The target is a DUF3768 domain-containing protein from Agrobacterium vitis.

Target sequence: METVPLPHGEAINFVNDCKRKSAKILGMELVYRRGGDLVLDNKNIVDFTMINYETRDWSSDADFLLRYLRDEGDHDALFVIVYE

Starting minibinder: MSRVERKLKEAFRIAEKSPERALEYFREHGLTLEDLLEFAEKYGFNADRMLERARRLVEGIKDPEEREAEIIAYIINFMLKVAKYYGYSALLQ

Modelled complex:
């Protein structure tokens, strides 16, 4: 399942909600407004399927995204969170 | 630890400060995409998934050498983000 594109603050709220509900996050994609269109930033895709699961727990994935959003999340971007 | 693995760890240390210098280090020391993917698998990454993502990124690049450099840069950058945000310190020490 995917969210609609969320502003930075709403993306943080959604990740915190997933963490609270123990919902599995699969990744996050960044989208930019370009001339009225939404354009995916392929260089900043977070895809947890690129990491073998036996070495981490699901709450660590949520904490990863919260730190990423805080440190590198562009406030001019919209965020699509992929979850189960 | 193999000579290739030692060189890859050095390349990652360089990449933390300068991604372009890390790409130069790859060229100067004969490190290949295959070397990087084997290293990634050893350290808990899914090399096939990473390569699949990286190939989508470079679909518009015509020069094969530039495409491979961009794939290498993407994979290094993702692995560094994981080390940074997950604390996979063993990967880079």
């Amino acid at each position: 399942m995917e969210t609609v594109p969320l502003p930075h603050g709403e993306a943080i709220n959604f990740v915190n909600d997933c963490k609270r509900k123990s919902a599995k996050i699969l990744g996050m994609e960044l989208v930019y407004r370009r001339g009225g269109d939404l354009v995916l930033d392929n260089k900043n895709i977070v895809d947890f399927t690129m990491i073998n699961y036996e070495t981490r727990d699901w709450s660590s994935d949520a904490d990863f995204l919260l730190r990423y959003l805080r440190d590198e999340g562009d406030h001019d971007a919209l965020f699509v969170i992929v979850y189960e | 630890m193999s000579r290739v693995e030692r060189k890859l760890k050095e390349a990652f240390r360089i990449a933390e400060k300068s991604p372009e210098r890390a790409l130069e280090y790859f060229r100067e020391h004969g490190l290949t995409l295959e070397d990087l993917l084997e290293f990634a698998e050893k350290y808990g990454f899914n090399a096939d998934r990473m390569l699949e993502r990286a190939r989508r990124l470079v679909e518009g690049i015509k020069d094969p050498e530039e495409r491979e450099a961009e794939i290498i840069a993407y994979i290094i950058n993702f692995m560094l983000k994981v080390a940074k945000y997950y604390g996979y310190s063993a990967l880079l020490q």

All structures and effects described here came from computation, and none was measured in an experiment.

## Step 1: Y74V

Y74V, in the binder's fifth helix, ranked higher than the starting design and became the baseline. The tyrosine had only grazed target K43, I45 and M50, and the valine just brushed target N42. Elsewhere, binder R53 gained a salt bridge to target E29, and binder F78 settled against target V46 and D47. Removing a bulky, little-used ring may have let these neighbours fit better.

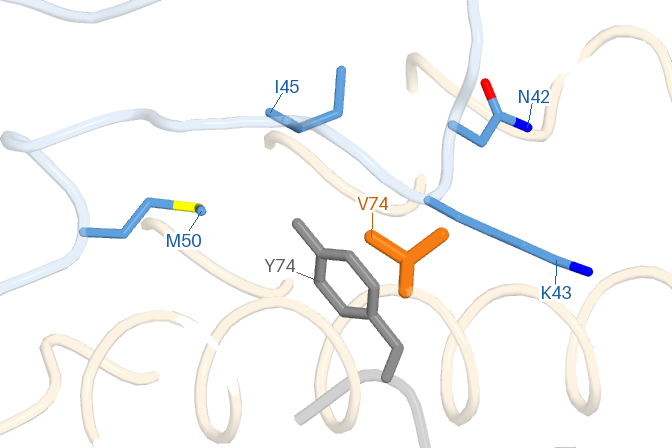
Y74V with target N42, K43, I45 and M50, showing the old side chain in gray, the new one in orange and target residues in blue. Only one of the repeated predictions is pictured each time, with dashes for its possible hydrogen bonds; a bond that most other predictions lack is treated as absent in the text.

## Step 2: R49P

With R49P in the binder's fourth helix, the design ranked far lower, so the baseline stayed. The arginine had rested against target T49 and M50, whereas the proline variant could not be placed reliably on the target. Proline lacks both arginine's reach and a backbone NH, so lost contact and a disturbed helix were both plausible causes.

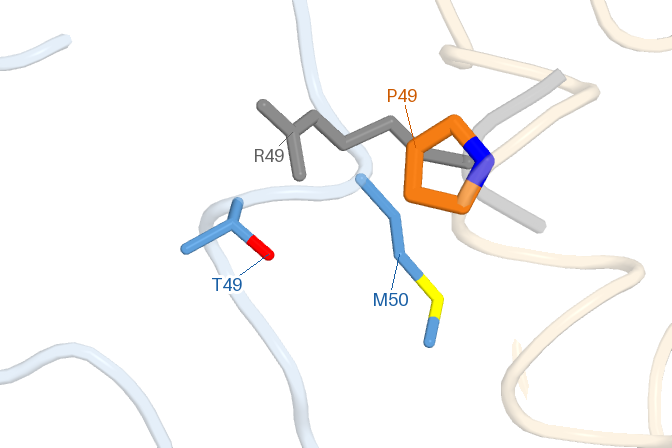
R49P beside target T49 and M50.

## Step 3: E20Y

E20Y, in the binder's second helix, left the ranking essentially unchanged and was not kept. Neither side chain made lasting contact with the target, which probably explained why trading a charge for an aromatic ring mattered so little.

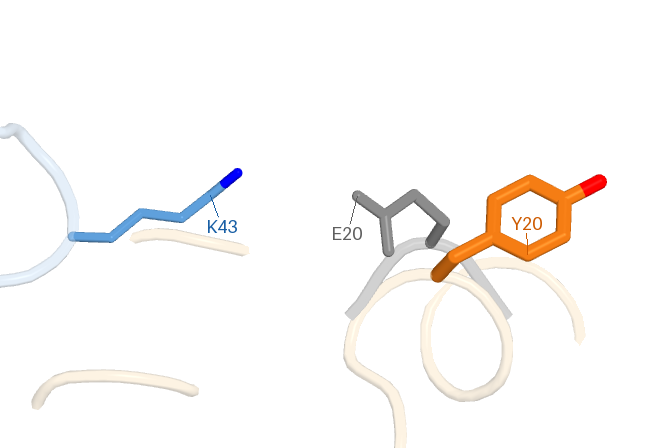
E20Y with target K43.

## Step 4: K81A

K81A, in the binder's fifth helix, ranked lower and was dropped. The lysine had hydrogen-bonded to target N44 while lying against V46, F64 and Y68. Alanine reached only Y68, and binder R49 also lost its packing on target T49. Lysine seemed useful for both its polar tip and its long hydrocarbon stem.

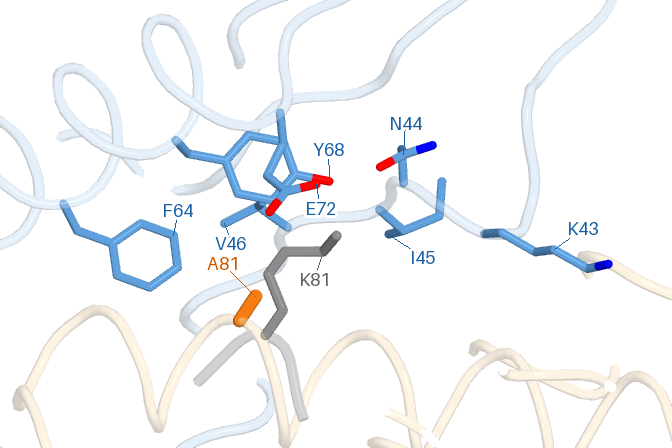
K81A among target N44, V46, F64 and Y68.

## Step 5: R53Q

The design fell in rank with R53Q, a fourth-helix edit that was not retained. The arginine had formed salt bridges with E29 and D47, both on target strands. Glutamine kept the packing on target M50 and hydrogen-bonded to D47, but lost E29. A neutral amide was apparently a poor substitute for a positive charge at this acidic patch.

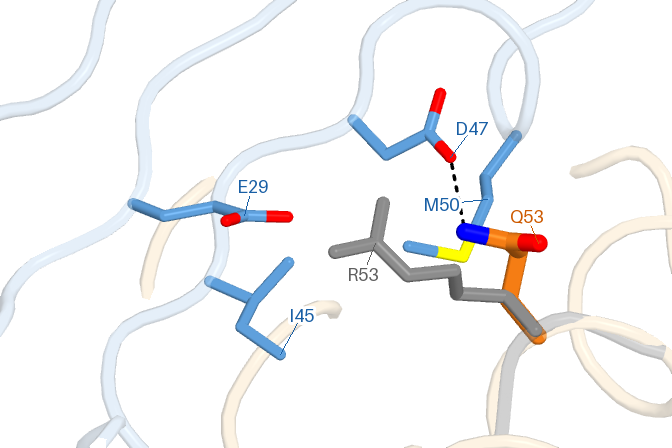
R53Q near target E29, D47 and M50.

## Step 6: K81P

K81P ranked below the baseline and was discarded. Like alanine, proline touched only target Y68, giving up the hydrogen bond to N44 and the packing on V46 and F64. Binder F78 also moved from target V46, D47 and I51 toward I45. Proline may have strained the helix, although the alanine result suggested that losing the lysine was costly in itself.

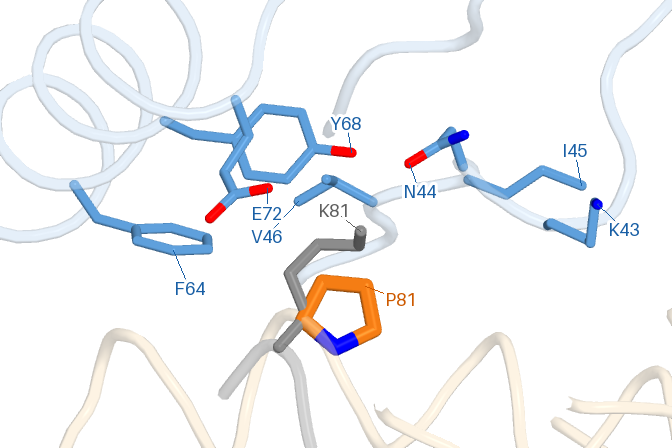
K81P with target N44, V46, F64 and Y68.

## Step 7: F12L + Y85F

Together, F12L + Y85F ranked higher, and both entered the baseline. Binder position 12, in the first helix, had no persistent target contact before or after. In the fifth helix, F85 lost the tyrosine's hydrogen bond to target E72 but still lay against helical residues F64, R67, Y68, D71 and E72, keeping a backbone hydrogen bond to R67. Binder K81 left target F64 and gained a hydrogen bond to the target K43 backbone. The hydroxyl appeared dispensable, but neither edit could be credited alone.

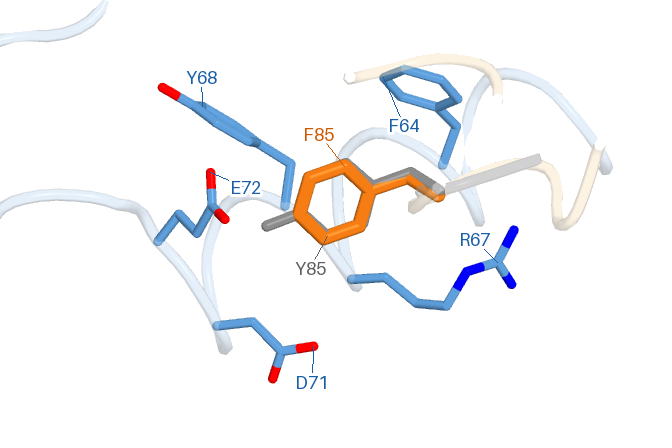
Y85F against target F64, R67, Y68, D71 and E72.

## Step 8: G44S

G44S, in a binder loop, ranked about level with the baseline and was not adopted. Serine preserved glycine's backbone-to-backbone hydrogen bond with target N52, though neighbouring binder F45 lost its own backbone bond to that residue. Since position 44 made its contact through the main chain, a small side chain probably had little to add.

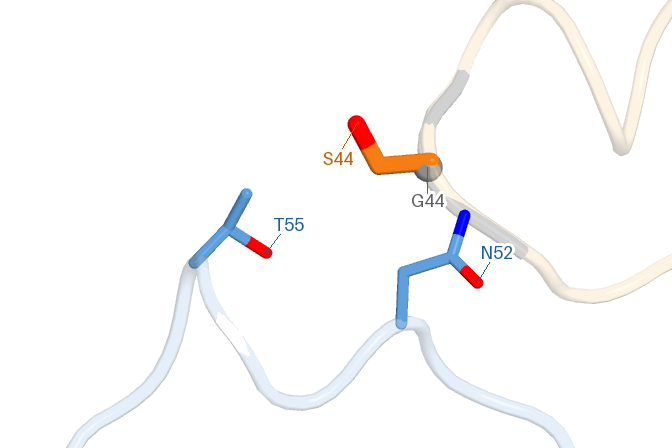
G44S next to target N52 and T55.

## Step 9: R49D + F78V

A far lower rank followed R49D + F78V, and neither edit was kept. Binder R49 had formed a salt bridge with target D47, hydrogen-bonded to T49 and packed on T49 and M50. Binder F78, in the fifth helix, had covered target V46, D47, M50 and I51. The variant gave no dependable model of the complex. Aspartate might have repelled target D47, and valine might have left a hydrophobic gap, but their effects could not be separated.

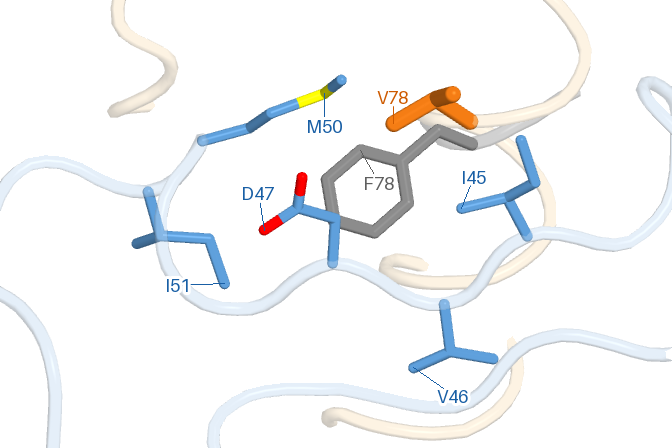
F78V with target V46, D47, M50 and I51.

## Step 10: Y86A

Y86A, in the binder's fifth helix, raised the rank and was carried forward. The tyrosine had packed on target F48, I51, S60 and F64 and hydrogen-bonded to R56 and D61. Alanine touched just target W58 and F64, while binder V82 gained packing on F64. A small side chain may have let the helix nestle against these aromatic residues. The tyrosine's richer contacts had not guaranteed a better predicted fit.

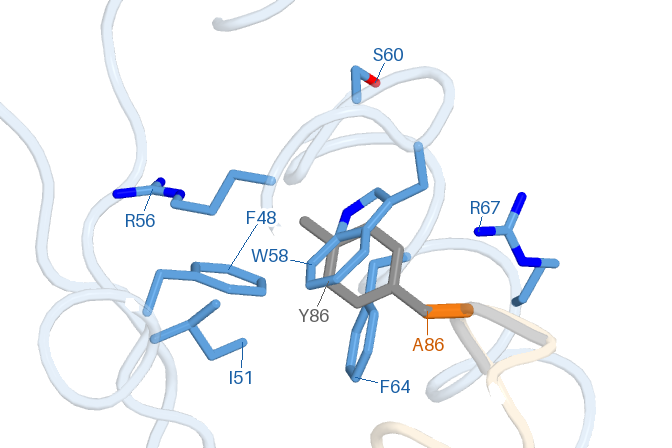
Y86A among target F48, I51, R56, W58 and F64.

## Step 11: V82T

V82T, also in the binder's fifth helix, ranked far lower and was rejected. Valine had sat against target W58 and F64, whereas threonine contacted I51 instead. Binder F78 slipped from target V46 and D47 toward I45, and binder L57 lost its backbone hydrogen bond to target N42. Threonine resembles valine in shape, so the likely problem was a hydroxyl in a hydrophobic spot.

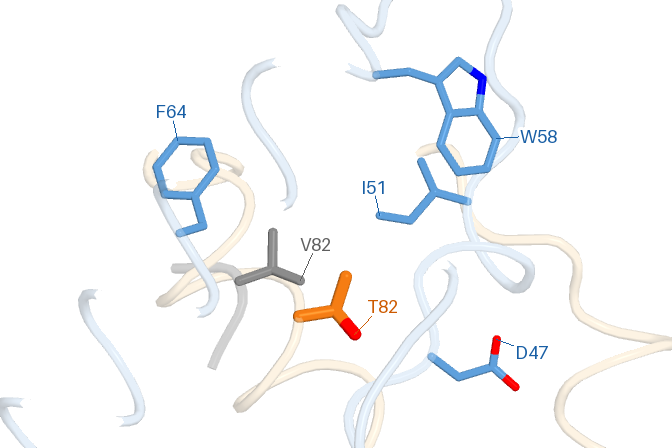
V82T with target I51, W58 and F64.

## Step 12: R49K + F85Q

R49K + F85Q put the design far down the ranking, leaving the baseline in place. Despite its positive charge, lysine only packed on target T49, losing arginine's hydrogen bond there, the D47 salt bridge and the M50 contact. Glutamine touched target F64 and hydrogen-bonded to E72, but gave up the ring's contacts with R67, Y68 and D71. Binder F78 again drifted toward target I45. Either edit, or both, could have caused the decline.

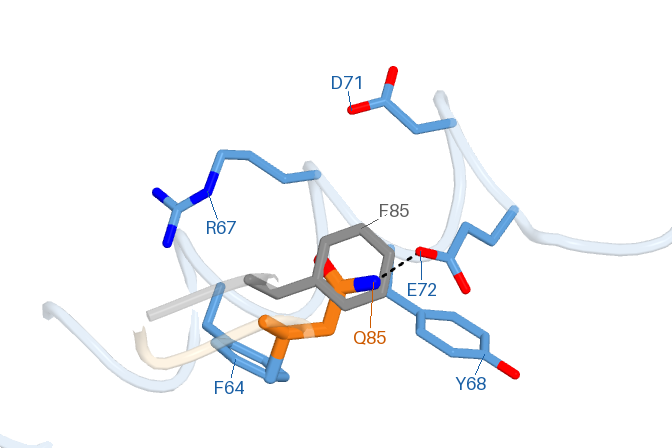
F85Q beside target F64, R67, Y68, D71 and E72.

## Step 13: F78R

F78R ranked far below the baseline and went no further. Phenylalanine had lain across target V46, D47, M50 and I51, but with arginine the binder's position on the target became uncertain. Although D47 offered an opposite charge, this largely hydrophobic patch probably could not accommodate a flexible, charged side chain.

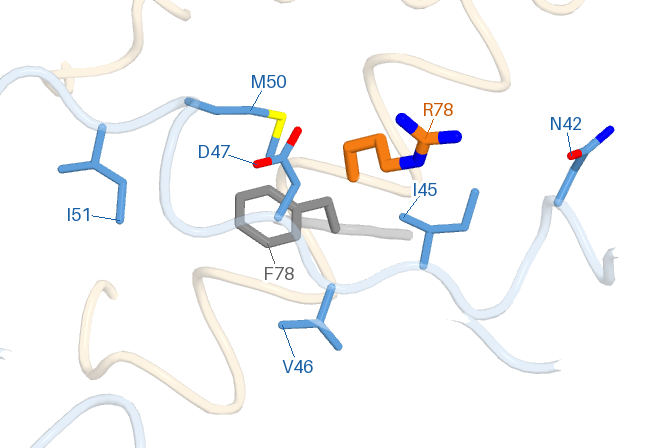
F78R near target V46, D47, M50 and I51.

## Step 14: G44D + K81V

The pair G44D + K81V ranked far lower and was set aside. Aspartate maintained the backbone bond to target N52. Valine touched target V46 but lost lysine's hydrogen bonds to N44 and the K43 backbone, along with the packing on N44 and Y68. Binder F78 left target V46, D47 and I51. The result fitted the earlier losses at binder position 81, though the aspartate might also have contributed.

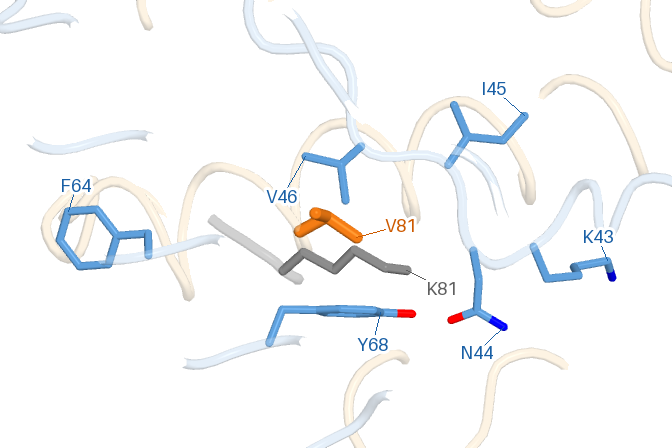
K81V with target K43, N44, V46 and Y68.

## Step 15: F78Y

With F78Y the rank dropped steeply, and the baseline kept phenylalanine. Tyrosine hydrogen-bonded to the target D47 backbone and still touched M50, but no longer packed on V46, D47 or I51. Binder R49, L57 and K81 also lost contacts. Satisfying the added hydroxyl may have pulled the ring out of its hydrophobic seat.

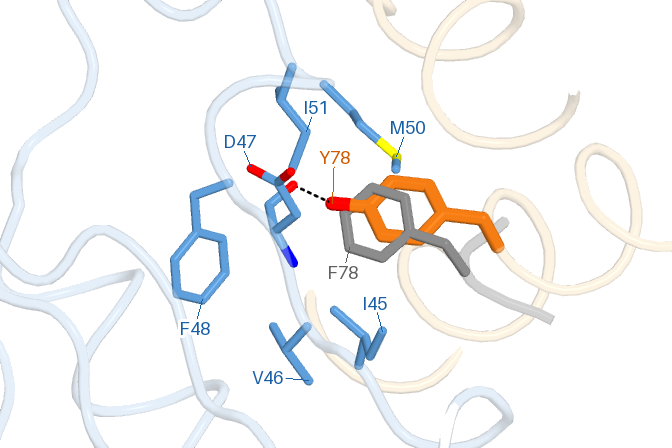
F78Y among target V46, D47, M50 and I51.

## Step 16: Y43L

Y43L, in the binder's third helix, ranked lower and was not kept. Neither residue touched the target consistently, so direct contacts did not explain the result. The effect may have passed through the binder's fold, since binder F45 lost target I51 and binder F78 shifted from target V46 and D47 toward I45.

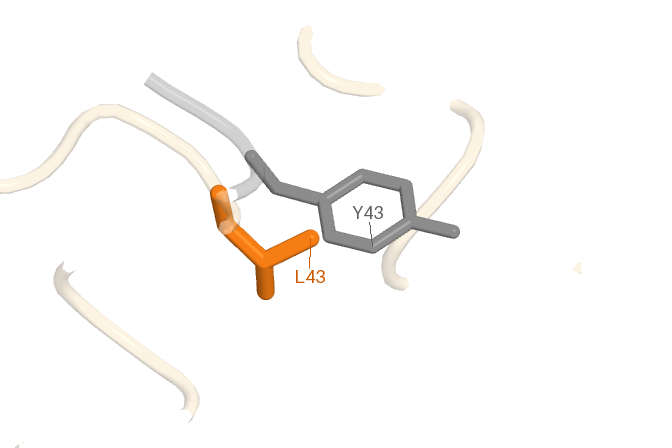
Y43L, with no target residue close enough to be drawn.

## Step 17: N46Q + F78W

N46Q + F78W ranked far lower, and both edits were discarded. In the binder loop, glutamine retained asparagine's backbone bond and packing with target M50, adding a hydrogen bond to the T49 backbone and contact with N52. Tryptophan packed on target I45 and M50 and bonded to the N42 backbone, abandoning V46, D47 and I51. Binder L57 and K81 lost hydrogen bonds. The larger ring was a plausible cause, given the other results at position 78, but it was not tested alone.

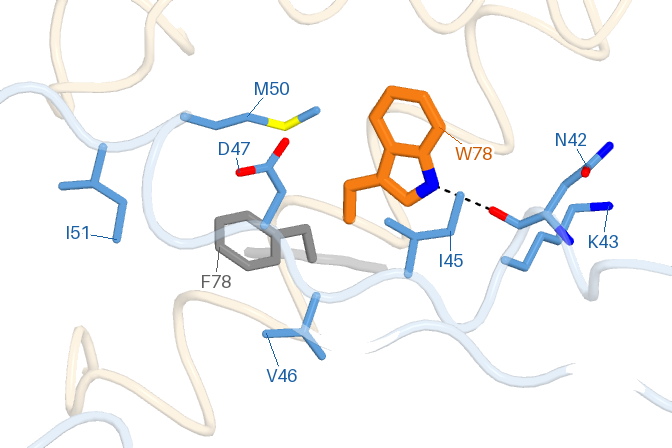
F78W with target N42, I45, V46, D47, M50 and I51.

## Step 18: R53H

R53H left the design ranked far lower and was not adopted. Histidine preserved the packing on target I45 and M50 but lost the salt bridges to E29 and D47, and binder K81 lost its hydrogen bond to target N44. Shorter and mostly neutral, histidine seemed, like glutamine, unable to replace arginine's reach and charge.

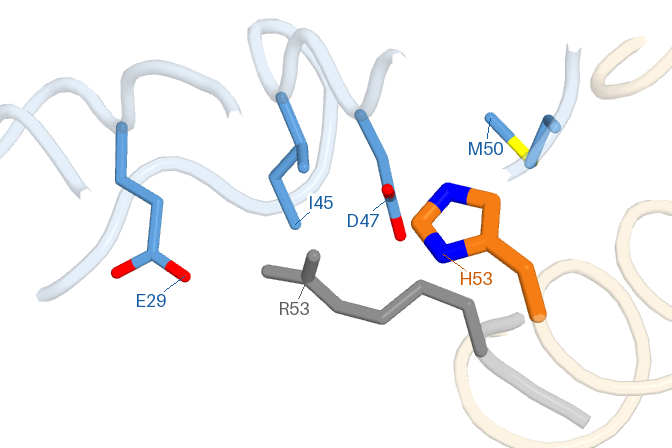
R53H beside target E29, I45, D47 and M50.

## The resulting design

The best design was the baseline from step 10, carrying F12L + Y74V + Y85F + Y86A. It ranked far higher than the start, and its interface was predicted with confidence.

Final sequence: MSRVERKLKEALRIAEKSPERALEYFREHGLTLEDLLEFAEKYGFNADRMLERARRLVEGIKDPEEREAEIIAVIINFMLKVAKFAGYSALLQ

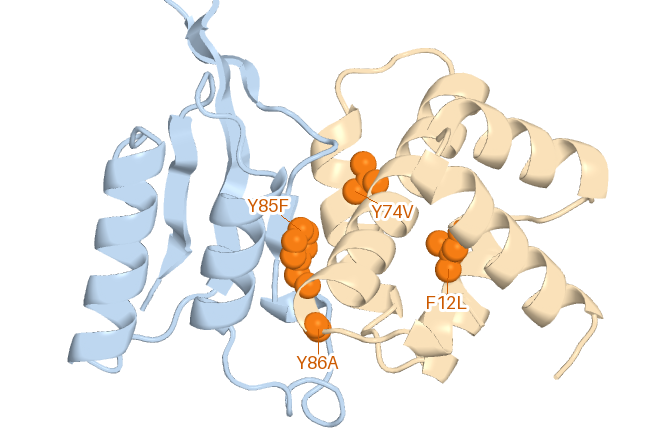
The final complex, with the target in pale blue, the binder in pale orange and side chains that differ from the start as orange spheres.

## What the predictions favored

The predictions favored a hydrophobic centre, with binder F78 on target V46, M50 and I51, and binder V82 on target W58 and F64. A phenyl ring at binder position 85 suited the target helix from F64 to E72. Small nonpolar residues did better than tyrosine at binder positions 74 and 86.

Around this centre, long basic side chains were preferred: binder R53 for target E29 and D47, binder R49 for target D47 and T49, and binder K81 for the target K43–N44 loop and Y68. Binder loop positions 44 and 46 supplied backbone hydrogen bonds to target N52 and M50.

The predictions argued against polar groups at binder positions 78 and 82, replacing R49, R53 or K81, and trading away binder Y43 despite its lack of steady target contact. New hydrogen bonds did not make up for displaced hydrophobic packing.